# Tuning a minibinder against UPF0178 protein RBAM_023530

The target is UPF0178 protein RBAM_023530 from Bacillus velezensis.

Target sequence: MEGWRISLLNEKEKTIFVDADACPVKEEIMLIASQVSVRVIFVASFEHYQLSRSKDENWVYVDPHKEAADLYIANHVRSGDVVVTQDIGLASLLLNRNIAVLSERGRSYTEDTIDFALMSRHMSGKMRRSGIHSKGPKKLNKEDRNRFVTLLKKILSNDEGISNQNIE

Starting binder sequence: MSPEERQRRIRELEERQARLRREYAPLQEEQSRLEREIWRIRQENPPGDPEAERRIRELRRRIAVLKEQKERILQAYHRIYLEVKALRA

Predicted structure:
Amino acid sequence: MEGWRISLLNEKEKTIFVDADACPVKEEIMLIASQVSVRVIFVASFEHYQLSRSKDENWVYVDPHKEAADLYIANHVRSGDVVVTQDIGLASLLLNRNIAVLSERGRSYTEDTIDFALMSRHMSGKMRRSGIHSKGPKKLNKEDRNRFVTLLKKILSNDEGISNQNIE
Amino acid sequence: MSPEERQRRIRELEERQARLRREYAPLQEEQSRLEREIWRIRQENPPGDPEAERRIRELRRRIAVLKEQKERILQAYHRIYLEVKALRA
């Protein structure tokens, strides 16, 4: 019976896949995941390997080109999982697969938000080709981090709603 | 060390890194395959089934070996990375 009980819990378990090359919210992800017992997998290129990683962190290393991380995540993610990425291409690939995709700034990728993101990228490229330089993205601030934490907690608590019932 | 010798050494080191990446990838995929097999066994068998539990323990032992092999590759890769960085400094 103990093995069955463990198996049933694992059948509902979500995994958070993190596109982890320069992920600024790693600590927030690990804290939230520990609170709700969710598995986290960080995906990074070999060039970002560091000896000082915690033993509690699950890392996967891929070839040092962008498509490798995207391909790994797309091939291993399952319905109900969560993906944290800034990559619009990966987010677009995961549409309609019942996967929650969010940016490190706490925004969900939906069909509509991907369309806006692609248009913004096109306009920034057009400005650069014409000699007009747009500002790069700002460093994450407290509001960005709080929005990310709030969104991730909401996504995870929908399947763990029992833990949130006591708050009301 | 001449510039030509430095560049030849860097190329040799980068070739070793490429071989290590090629060795790592199949170990990661085998680990993923074994993890999927554990999940399947849990789907297909009642909890506590002795044969299923024996099979899962075997798969976990194999995963532990793969993790050790992967860590040795990552450490070797990192040592080479530091050497290349020093040669380019």

The structures and binding outcomes described here are all predictions, with no laboratory measurement behind them.

## Around the target's Phe46 and Tyr49

The first mutant changes the binder by Arg21→Leu, Gln43→Tyr and Pro47→Tyr, and predicted affinity falls sharply. In the starting design, Arg21 on helix 1 lies against target Phe46 and Pro64 and forms a salt bridge with target Asp63, while the other two positions have no steady partner. The mutant cannot be placed reliably on the target. Losing the salt bridge is a plausible cause, though the tyrosines may contribute. The starting design remains the parent.

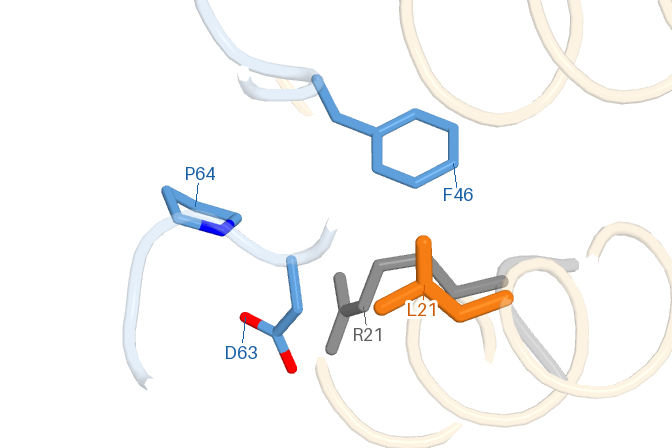
Arg21→Leu beside target Phe46, Asp63 and Pro64, with the old side chain gray, the new one orange and target residues blue. Throughout, dashed lines are the polar contacts of just the one model drawn; the text follows the consensus of the predictions, so the two can differ.

With Gln75→Leu, predicted affinity rises. Gln75, on helix 2, only grazes target Tyr49 and Leu51, whereas leucine settles against Tyr49. A nonpolar side chain probably suits that aromatic ring better than an amide does. On helix 1, binder Glu29 also gains a hydrogen bond to target His76. This mutant becomes the parent.

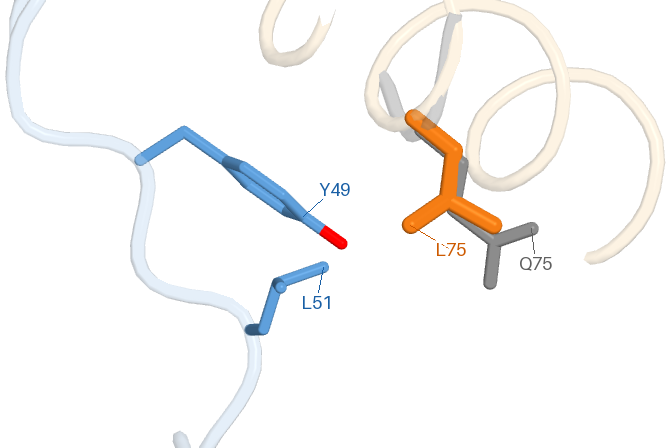
Gln75→Leu with target Tyr49 and Leu51.

Arg36→Leu with Tyr81→Lys comes out slightly ahead in the prediction. Leu36 makes only glancing contact with target Arg78, but it removes a positive charge that may have been repelled there. Lys81 replaces the tyrosine's packing against target Glu47 with a hydrogen bond to its backbone, and binder Tyr77 gains a hydrogen bond to the same residue. Either change could supply the small gain, and both are carried forward.

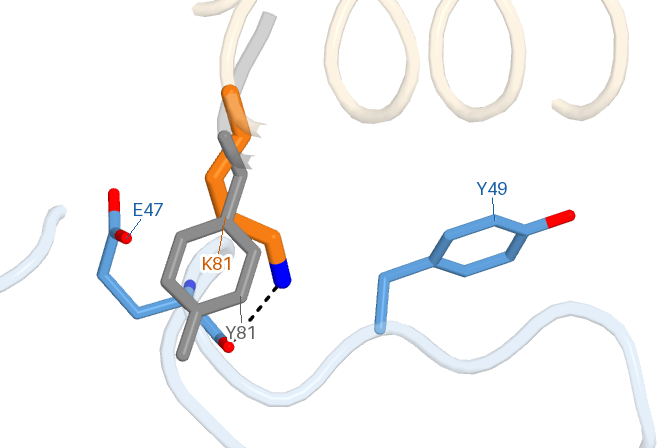
Tyr81→Lys with target Glu47 and Tyr49.

Predicted affinity decreases with His78→Asn. The binder's histidine rests against both Tyr49 and Leu51 of the target, while the smaller asparagine reaches only Tyr49. New contacts toward the end of helix 1, including a salt bridge from binder Arg42 to target Glu13, apparently do not make up for the ring. The parent keeps His78.

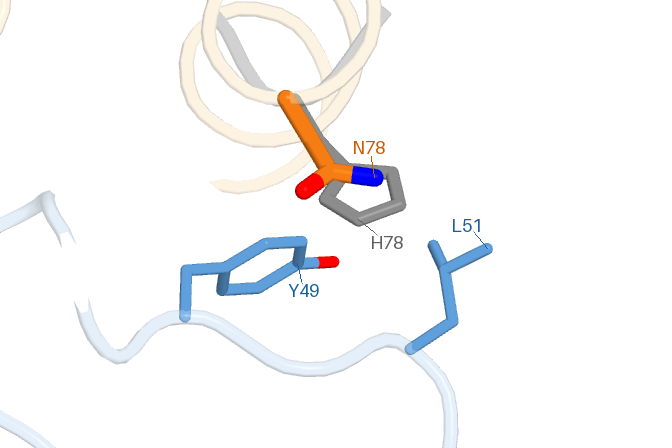
His78→Asn with target Tyr49 and Leu51.

The mutant combining Arg21→His, Trp39→Ala and Leu75→Met comes out far behind in the prediction. His21 still meets target Phe46 and Asp63, but a hydrogen bond to the Asp63 backbone replaces the salt bridge, and contact with target Pro64 is gone. Met75 only brushes target Tyr49 and Leu51, and Ala39 gives up a faint contact with target Arg78. Hydrogen bonds to target Tyr72 and His76 disappear too, so the damage may have several sources.

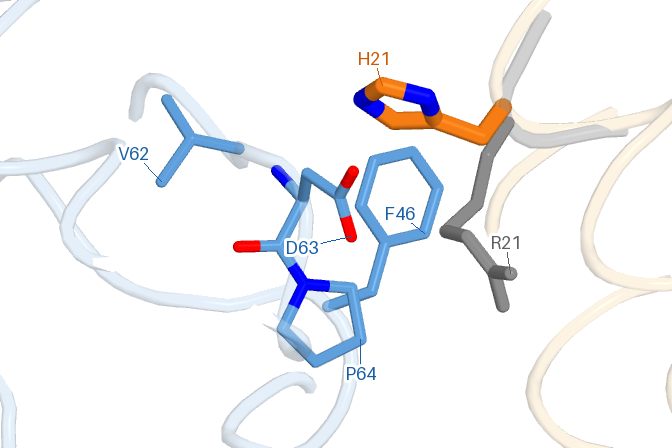
Arg21→His among target Phe46, Val62, Asp63 and Pro64.

Leu74→Ser alone makes predicted affinity fall steeply. Leu74 sits on helix 2 among the target's aromatic Phe46, Tyr49 and Tyr61. Serine still touches the tyrosines but loses Phe46, and binder Gln28 and Ser32 lose their hydrogen bonds to target Tyr72. A small polar side chain probably leaves this hydrophobic patch poorly filled, with effects that reach the other helix.

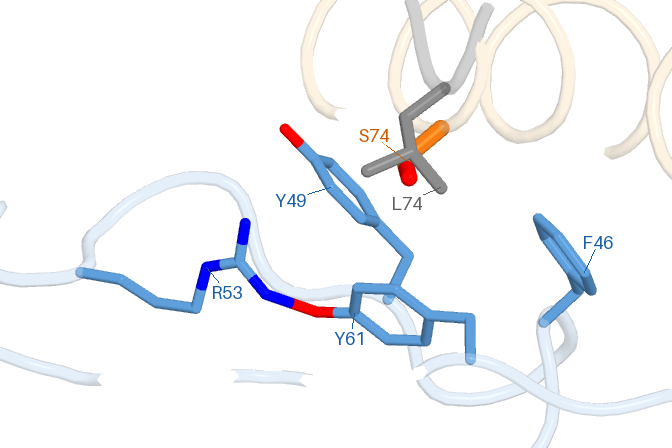
Leu74→Ser among target Phe46, Tyr49, Arg53 and Tyr61.

## The target's Tyr72, His76 and neighbouring aromatic patch

Ser32→Trp, Leu36→Arg and Lys81→Phe together leave predicted affinity about the same. Ser32 offers just a hydrogen bond to target Tyr72; tryptophan also makes one and spreads across target Phe17, Ile41, Tyr72 and His76. Phe81 lies against target Glu47 instead of bonding to its backbone. Arg36, however, brings a positive charge close to target Arg78, and the binder shifts, losing the bond from its Gln28 to target Tyr72 among other contacts. Gains and costs may cancel, and the parent is retained.

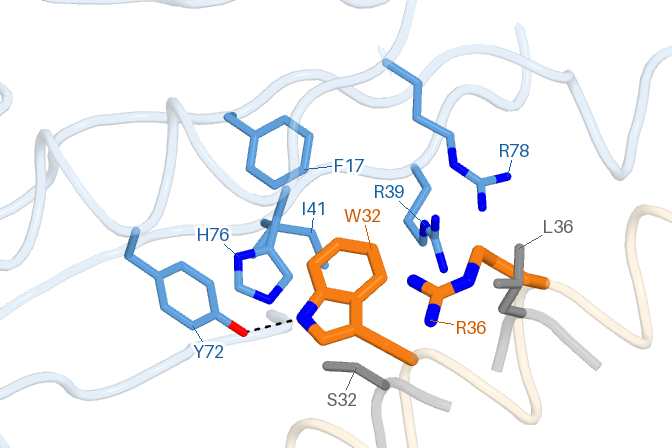
Ser32→Trp and Leu36→Arg with target Phe17, Arg39, Ile41, Tyr72, His76 and Arg78.

His78→Phe comes out behind the parent in the prediction. Phenylalanine meets target Tyr49 and Leu51 just as histidine does, so the local contacts do not explain the result, although binder Arg21 loses some packing against target Asp63. Since asparagine also fares worse, the site may prefer histidine's combination of a compact ring and polarity.

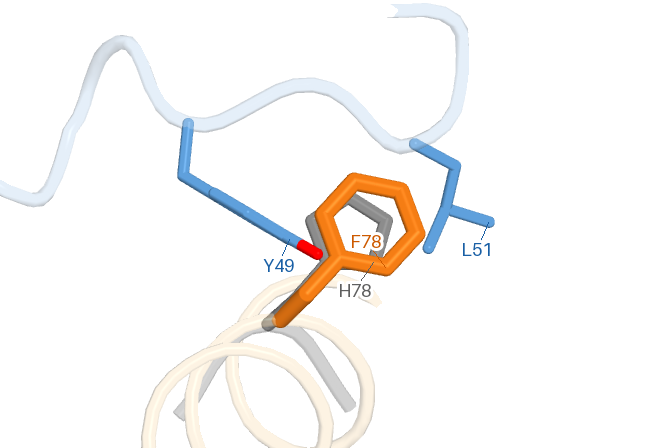
His78→Phe with target Tyr49 and Leu51.

After Glu35→Asp, Lys70→His and Leu74→Ile, predicted affinity decreases greatly. Locally little differs: Asp35 keeps the salt bridge to target Arg39, Ile74 touches the same aromatic residues as leucine, and His70 loses only a marginal contact with target Trp59. Yet the binder moves, its Arg21 no longer packs against target Asp63 and Pro64, and its Glu29 loses the bond to target His76. Isoleucine branches nearer the backbone and may seat helix 2 differently, but this mutant does not isolate that effect.

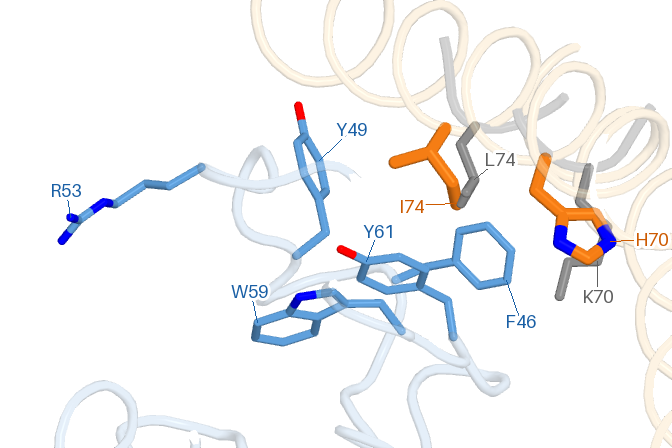
Leu74→Ile and Lys70→His with target Phe46, Tyr49, Arg53, Trp59 and Tyr61.

Arg21→Phe, Tyr24→Val and Gln28→Val put the next mutant far behind in the prediction. In the parent these residues line successive turns of helix 1 and combine packing with polar bonds: Arg21 to target Asp63, Tyr24 to the backbone of target Tyr61, and Gln28 to target Tyr72. None of the new side chains can form such bonds, which may be why no dependable binding arrangement emerges.

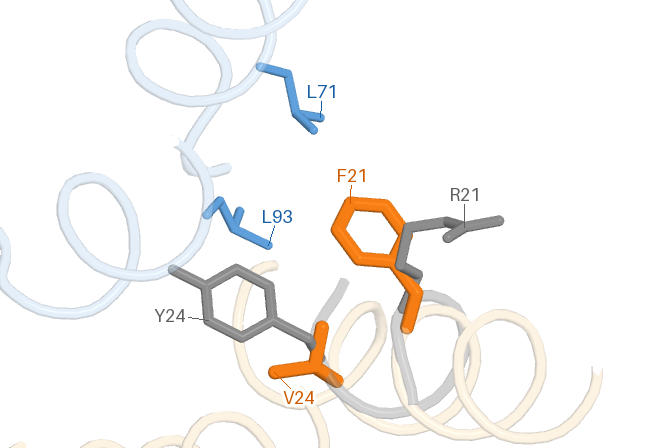
Arg21→Phe and Tyr24→Val with target Leu71 and Leu93, the old binder laid onto the new pose.

Predicted affinity falls with Gln28→Asn, Glu29→Gln and Trp39→Asn. The shorter Asn28 leaves target Val60 and Tyr72 and bonds to the backbone of target Tyr61 instead. Gln29 loses the hydrogen bond to target His76, while Asn39 trades a light touch on target Arg78 for one on Glu11. Binder Ser32 also switches its bond from target Tyr72 to His76. The rearranged polar network seems a poorer fit, though no single change can be blamed.

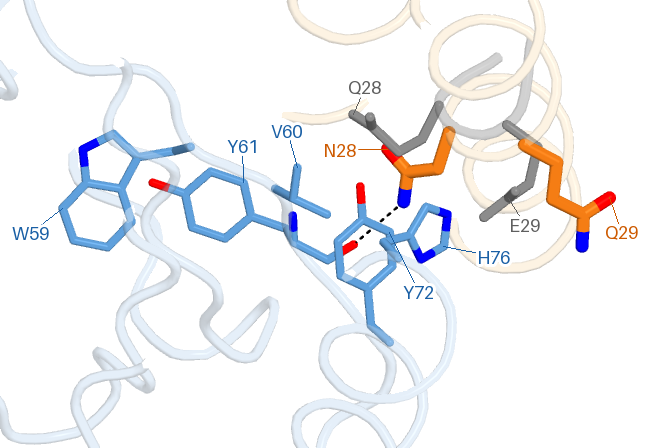
Gln28→Asn and Glu29→Gln with target Trp59, Val60, Tyr61, Tyr72 and His76.

With Ser32→Trp, Trp39→Gly and Lys81→Phe, predicted affinity increases. Trp32 gives up serine's hydrogen bond to target Tyr72 and covers target Phe17, Arg39, Ile41 and His76, a broad surface that plausibly suits an indole ring. Phe81 again exchanges a backbone bond for packing at target Glu47, and Gly39 sheds a weak contact with target Arg78.

The earlier mutant with Trp32 and Phe81 only drew level, but it also had Arg36 and Trp39. Avoiding charge repulsion may make the difference, though Gly39 could matter too. All three changes pass into the new parent.

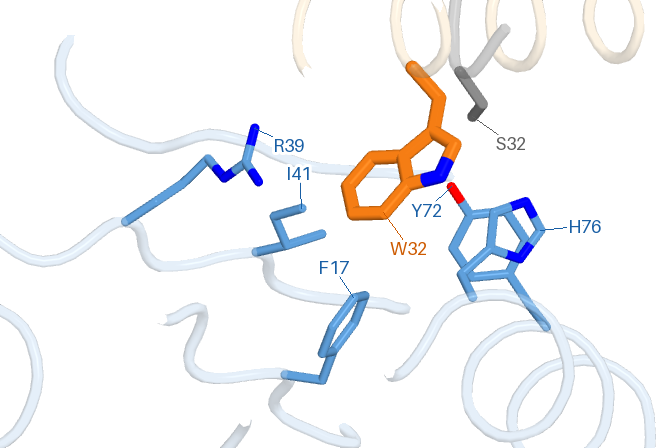
Ser32→Trp with target Phe17, Arg39, Ile41, Tyr72 and His76.

Trp32→Ser paired with Leu36→Arg comes out behind in the prediction. Serine recovers its hydrogen bond to target Tyr72 but surrenders the tryptophan's broad packing. Where Leu36 rested against target Arg78, arginine now sets like charges side by side. Both changes plausibly cost something, and helix 2 also loses contacts with target Arg53 and Glu47.

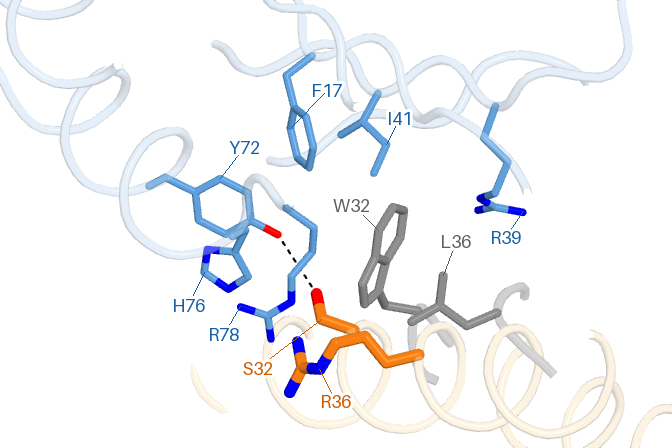
Trp32→Ser and Leu36→Arg with target Phe17, Arg39, Ile41, Tyr72, His76 and Arg78.

## Polar contacts at the target's Arg39, Tyr61 and Arg53

Glu35→Gly lowers predicted affinity. The glutamate on helix 1 forms a salt bridge with Arg39 on a target strand, and glycine, lacking a side chain, scarcely reaches it. The missing charge pair is the simplest explanation, although glycine can also make a helix less stable.

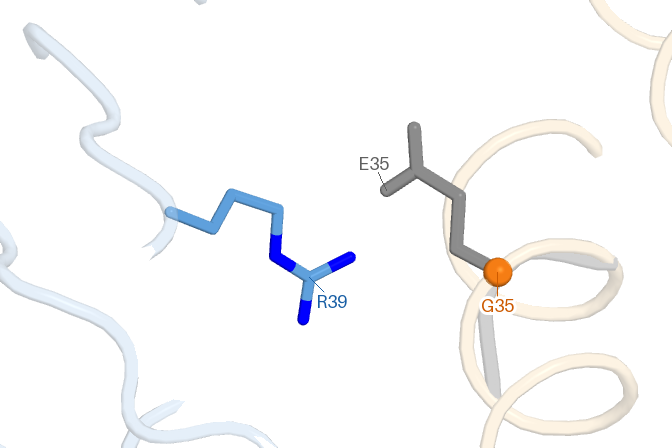
Glu35→Gly with target Arg39, the old binder laid onto the new pose.

For Tyr24→Phe with Tyr77→Ser, the fall in predicted affinity is large. Both parent tyrosines lean on target Phe46, and Tyr24 also lies against target Tyr61 and bonds to its backbone. The mutant's position on the target becomes uncertain. One change removes a hydroxyl and the other a ring, so the lost hydrogen bond, the lost packing or both could be responsible.

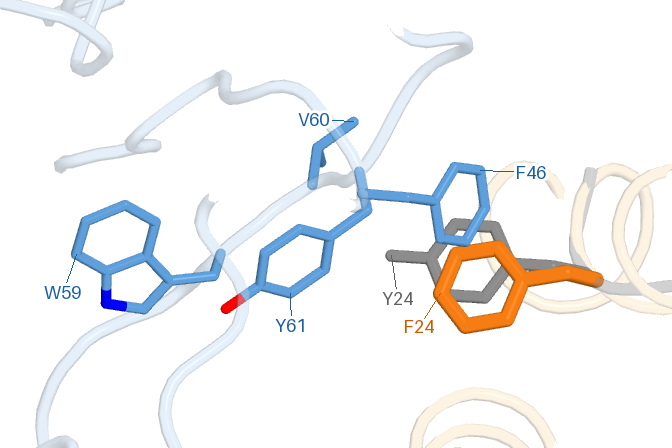
Tyr24→Phe with target Phe46, Trp59, Val60 and Tyr61.

Glu29→Gln and Glu71→Trp together come out far behind in the prediction. In the parent, Glu29 bonds to target His76, while Glu71 on helix 2 bonds to target Tyr49 and forms a salt bridge with target Arg53. The mutant yields no trustworthy complex, so its contacts cannot be read. Removing both carboxylates probably disrupts these links, and tryptophan may also be too bulky for its site.

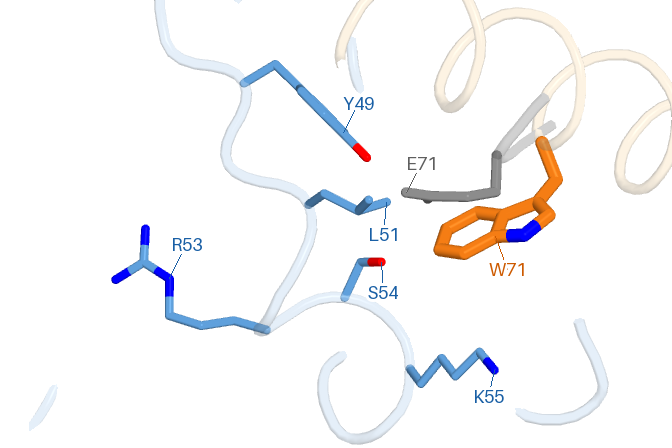
Glu71→Trp with target Tyr49, Leu51, Arg53, Ser54 and Lys55.

Predicted affinity decreases when Tyr24→Thr, Trp32→Ile and Glu35→Phe are combined. Thr24 keeps contact with target Phe46 but loses Tyr61. Ile32 meets target Ile41 and Val60 without the tryptophan's reach to Phe17 and His76, and Phe35 replaces the salt bridge with packing around target Arg39, Ile41 and Asn58. The binder shifts, and its new contacts apparently fail to repay these losses and those at target His76 and Arg53.

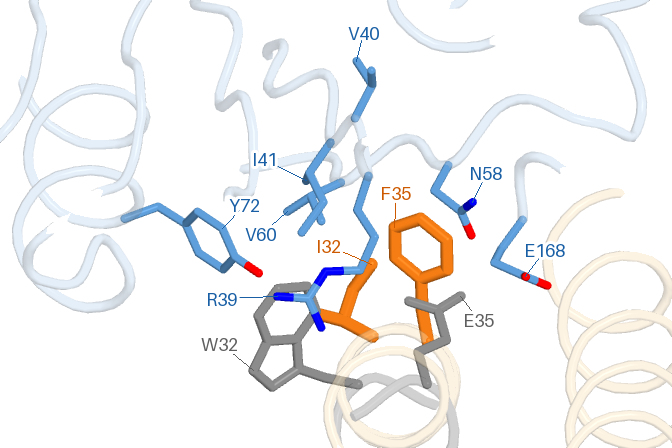
Trp32→Ile and Glu35→Phe with target residues including Arg39, Ile41, Asn58, Val60 and Glu168.

## The edge near the target's N-terminus

Asn45→Thr with Ile80→Val draws roughly level with the parent in the prediction. Neither original residue has a steady target contact. Thr45, in the binder's loop, just skims target Trp4, Leu8 and Glu11, and Val80 stays out of contact. Binder Pro46 gains some packing while Leu75 and Phe81 lose some, with little apparent net effect. Neither change is kept.

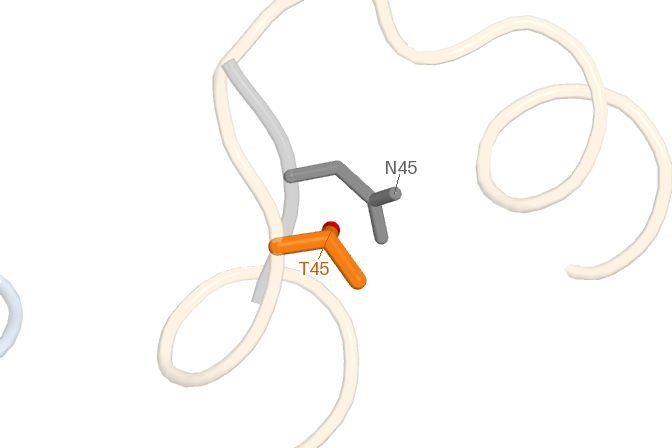
Asn45→Thr, with no target residue near enough to be drawn.

With Glu35→Asp, Gln43→Glu and Lys67→Asn, predicted affinity is essentially unchanged. Asp35 preserves the salt bridge to target Arg39, suggesting that either acid can serve. Glu43 trades a hydrogen bond to the backbone of target Glu11 for a salt bridge with target Lys12, and Asn67 loses a faint contact with target Asn58. Binder Glu71 loses its salt bridge to target Arg53, which may offset the new one. The parent stays as it is.

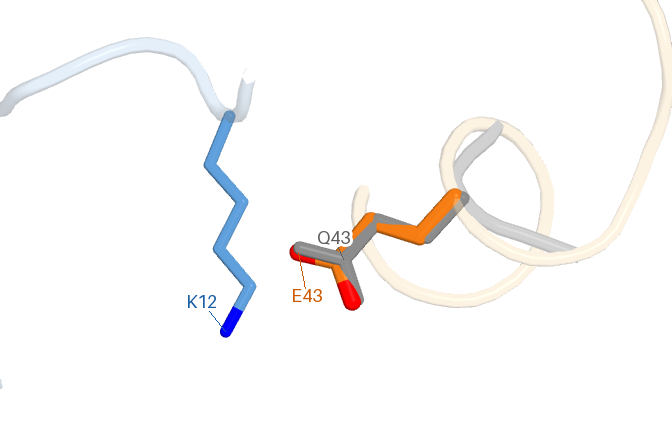
Gln43→Glu with target Lys12, the old binder laid onto the new pose.

## The whole interface

The best design carries Ser32→Trp, Arg36→Leu, Trp39→Gly, Gln75→Leu and Tyr81→Phe, reaching Phe81 by way of lysine. It comes out far ahead of the starting binder in the prediction, and its interface is modelled with confidence.

Final binder sequence: MSPEERQRRIRELEERQARLRREYAPLQEEQWRLELEIGRIRQENPPGDPEAERRIRELRRRIAVLKEQKERILLAYHRIFLEVKALRA

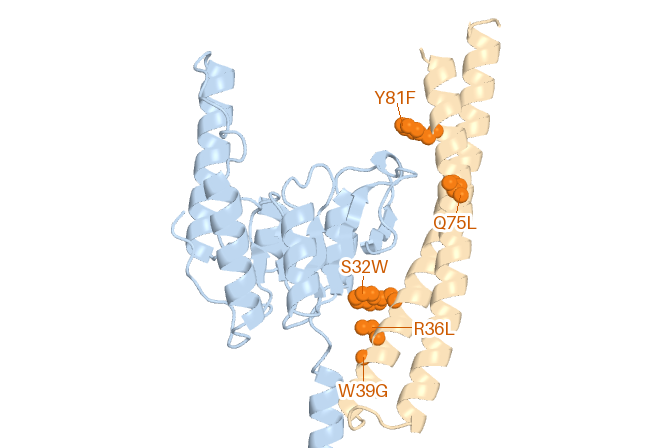
The final complex, with the target pale blue, the binder pale orange and side chains that differ from the start as orange spheres.

The predictions favor a binder that covers the target's aromatic Phe46, Tyr49 and Tyr61 and surrounds that packing with specific polar bonds. On helix 2, single changes support leucine at positions 74 and 75 and histidine at 78. Combined changes also argue for keeping binder Tyr24 and Tyr77 against target Phe46, and binder Gln28 and Glu29 within reach of target Tyr72 and His76.

They favor complementary charges as well: arginine at binder position 21 for target Asp63, an acid at 35 for target Arg39, and probably glutamate at 71 for target Arg53. A large aromatic at binder position 32, over target Phe17 and Ile41, and an uncharged residue at 36, beside target Arg78, also appear helpful, though neither is tested alone.

The predictions weigh against a small polar residue at binder position 74, against stripping the polar groups from helix 1's contacts, and against placing a positive charge beside target Arg78. Even conservative changes such as Leu74→Ile and Tyr24→Phe deserve caution, since each appears in a mutant with a large predicted loss. Added contacts near the target's N-terminus bring no clear predicted gain.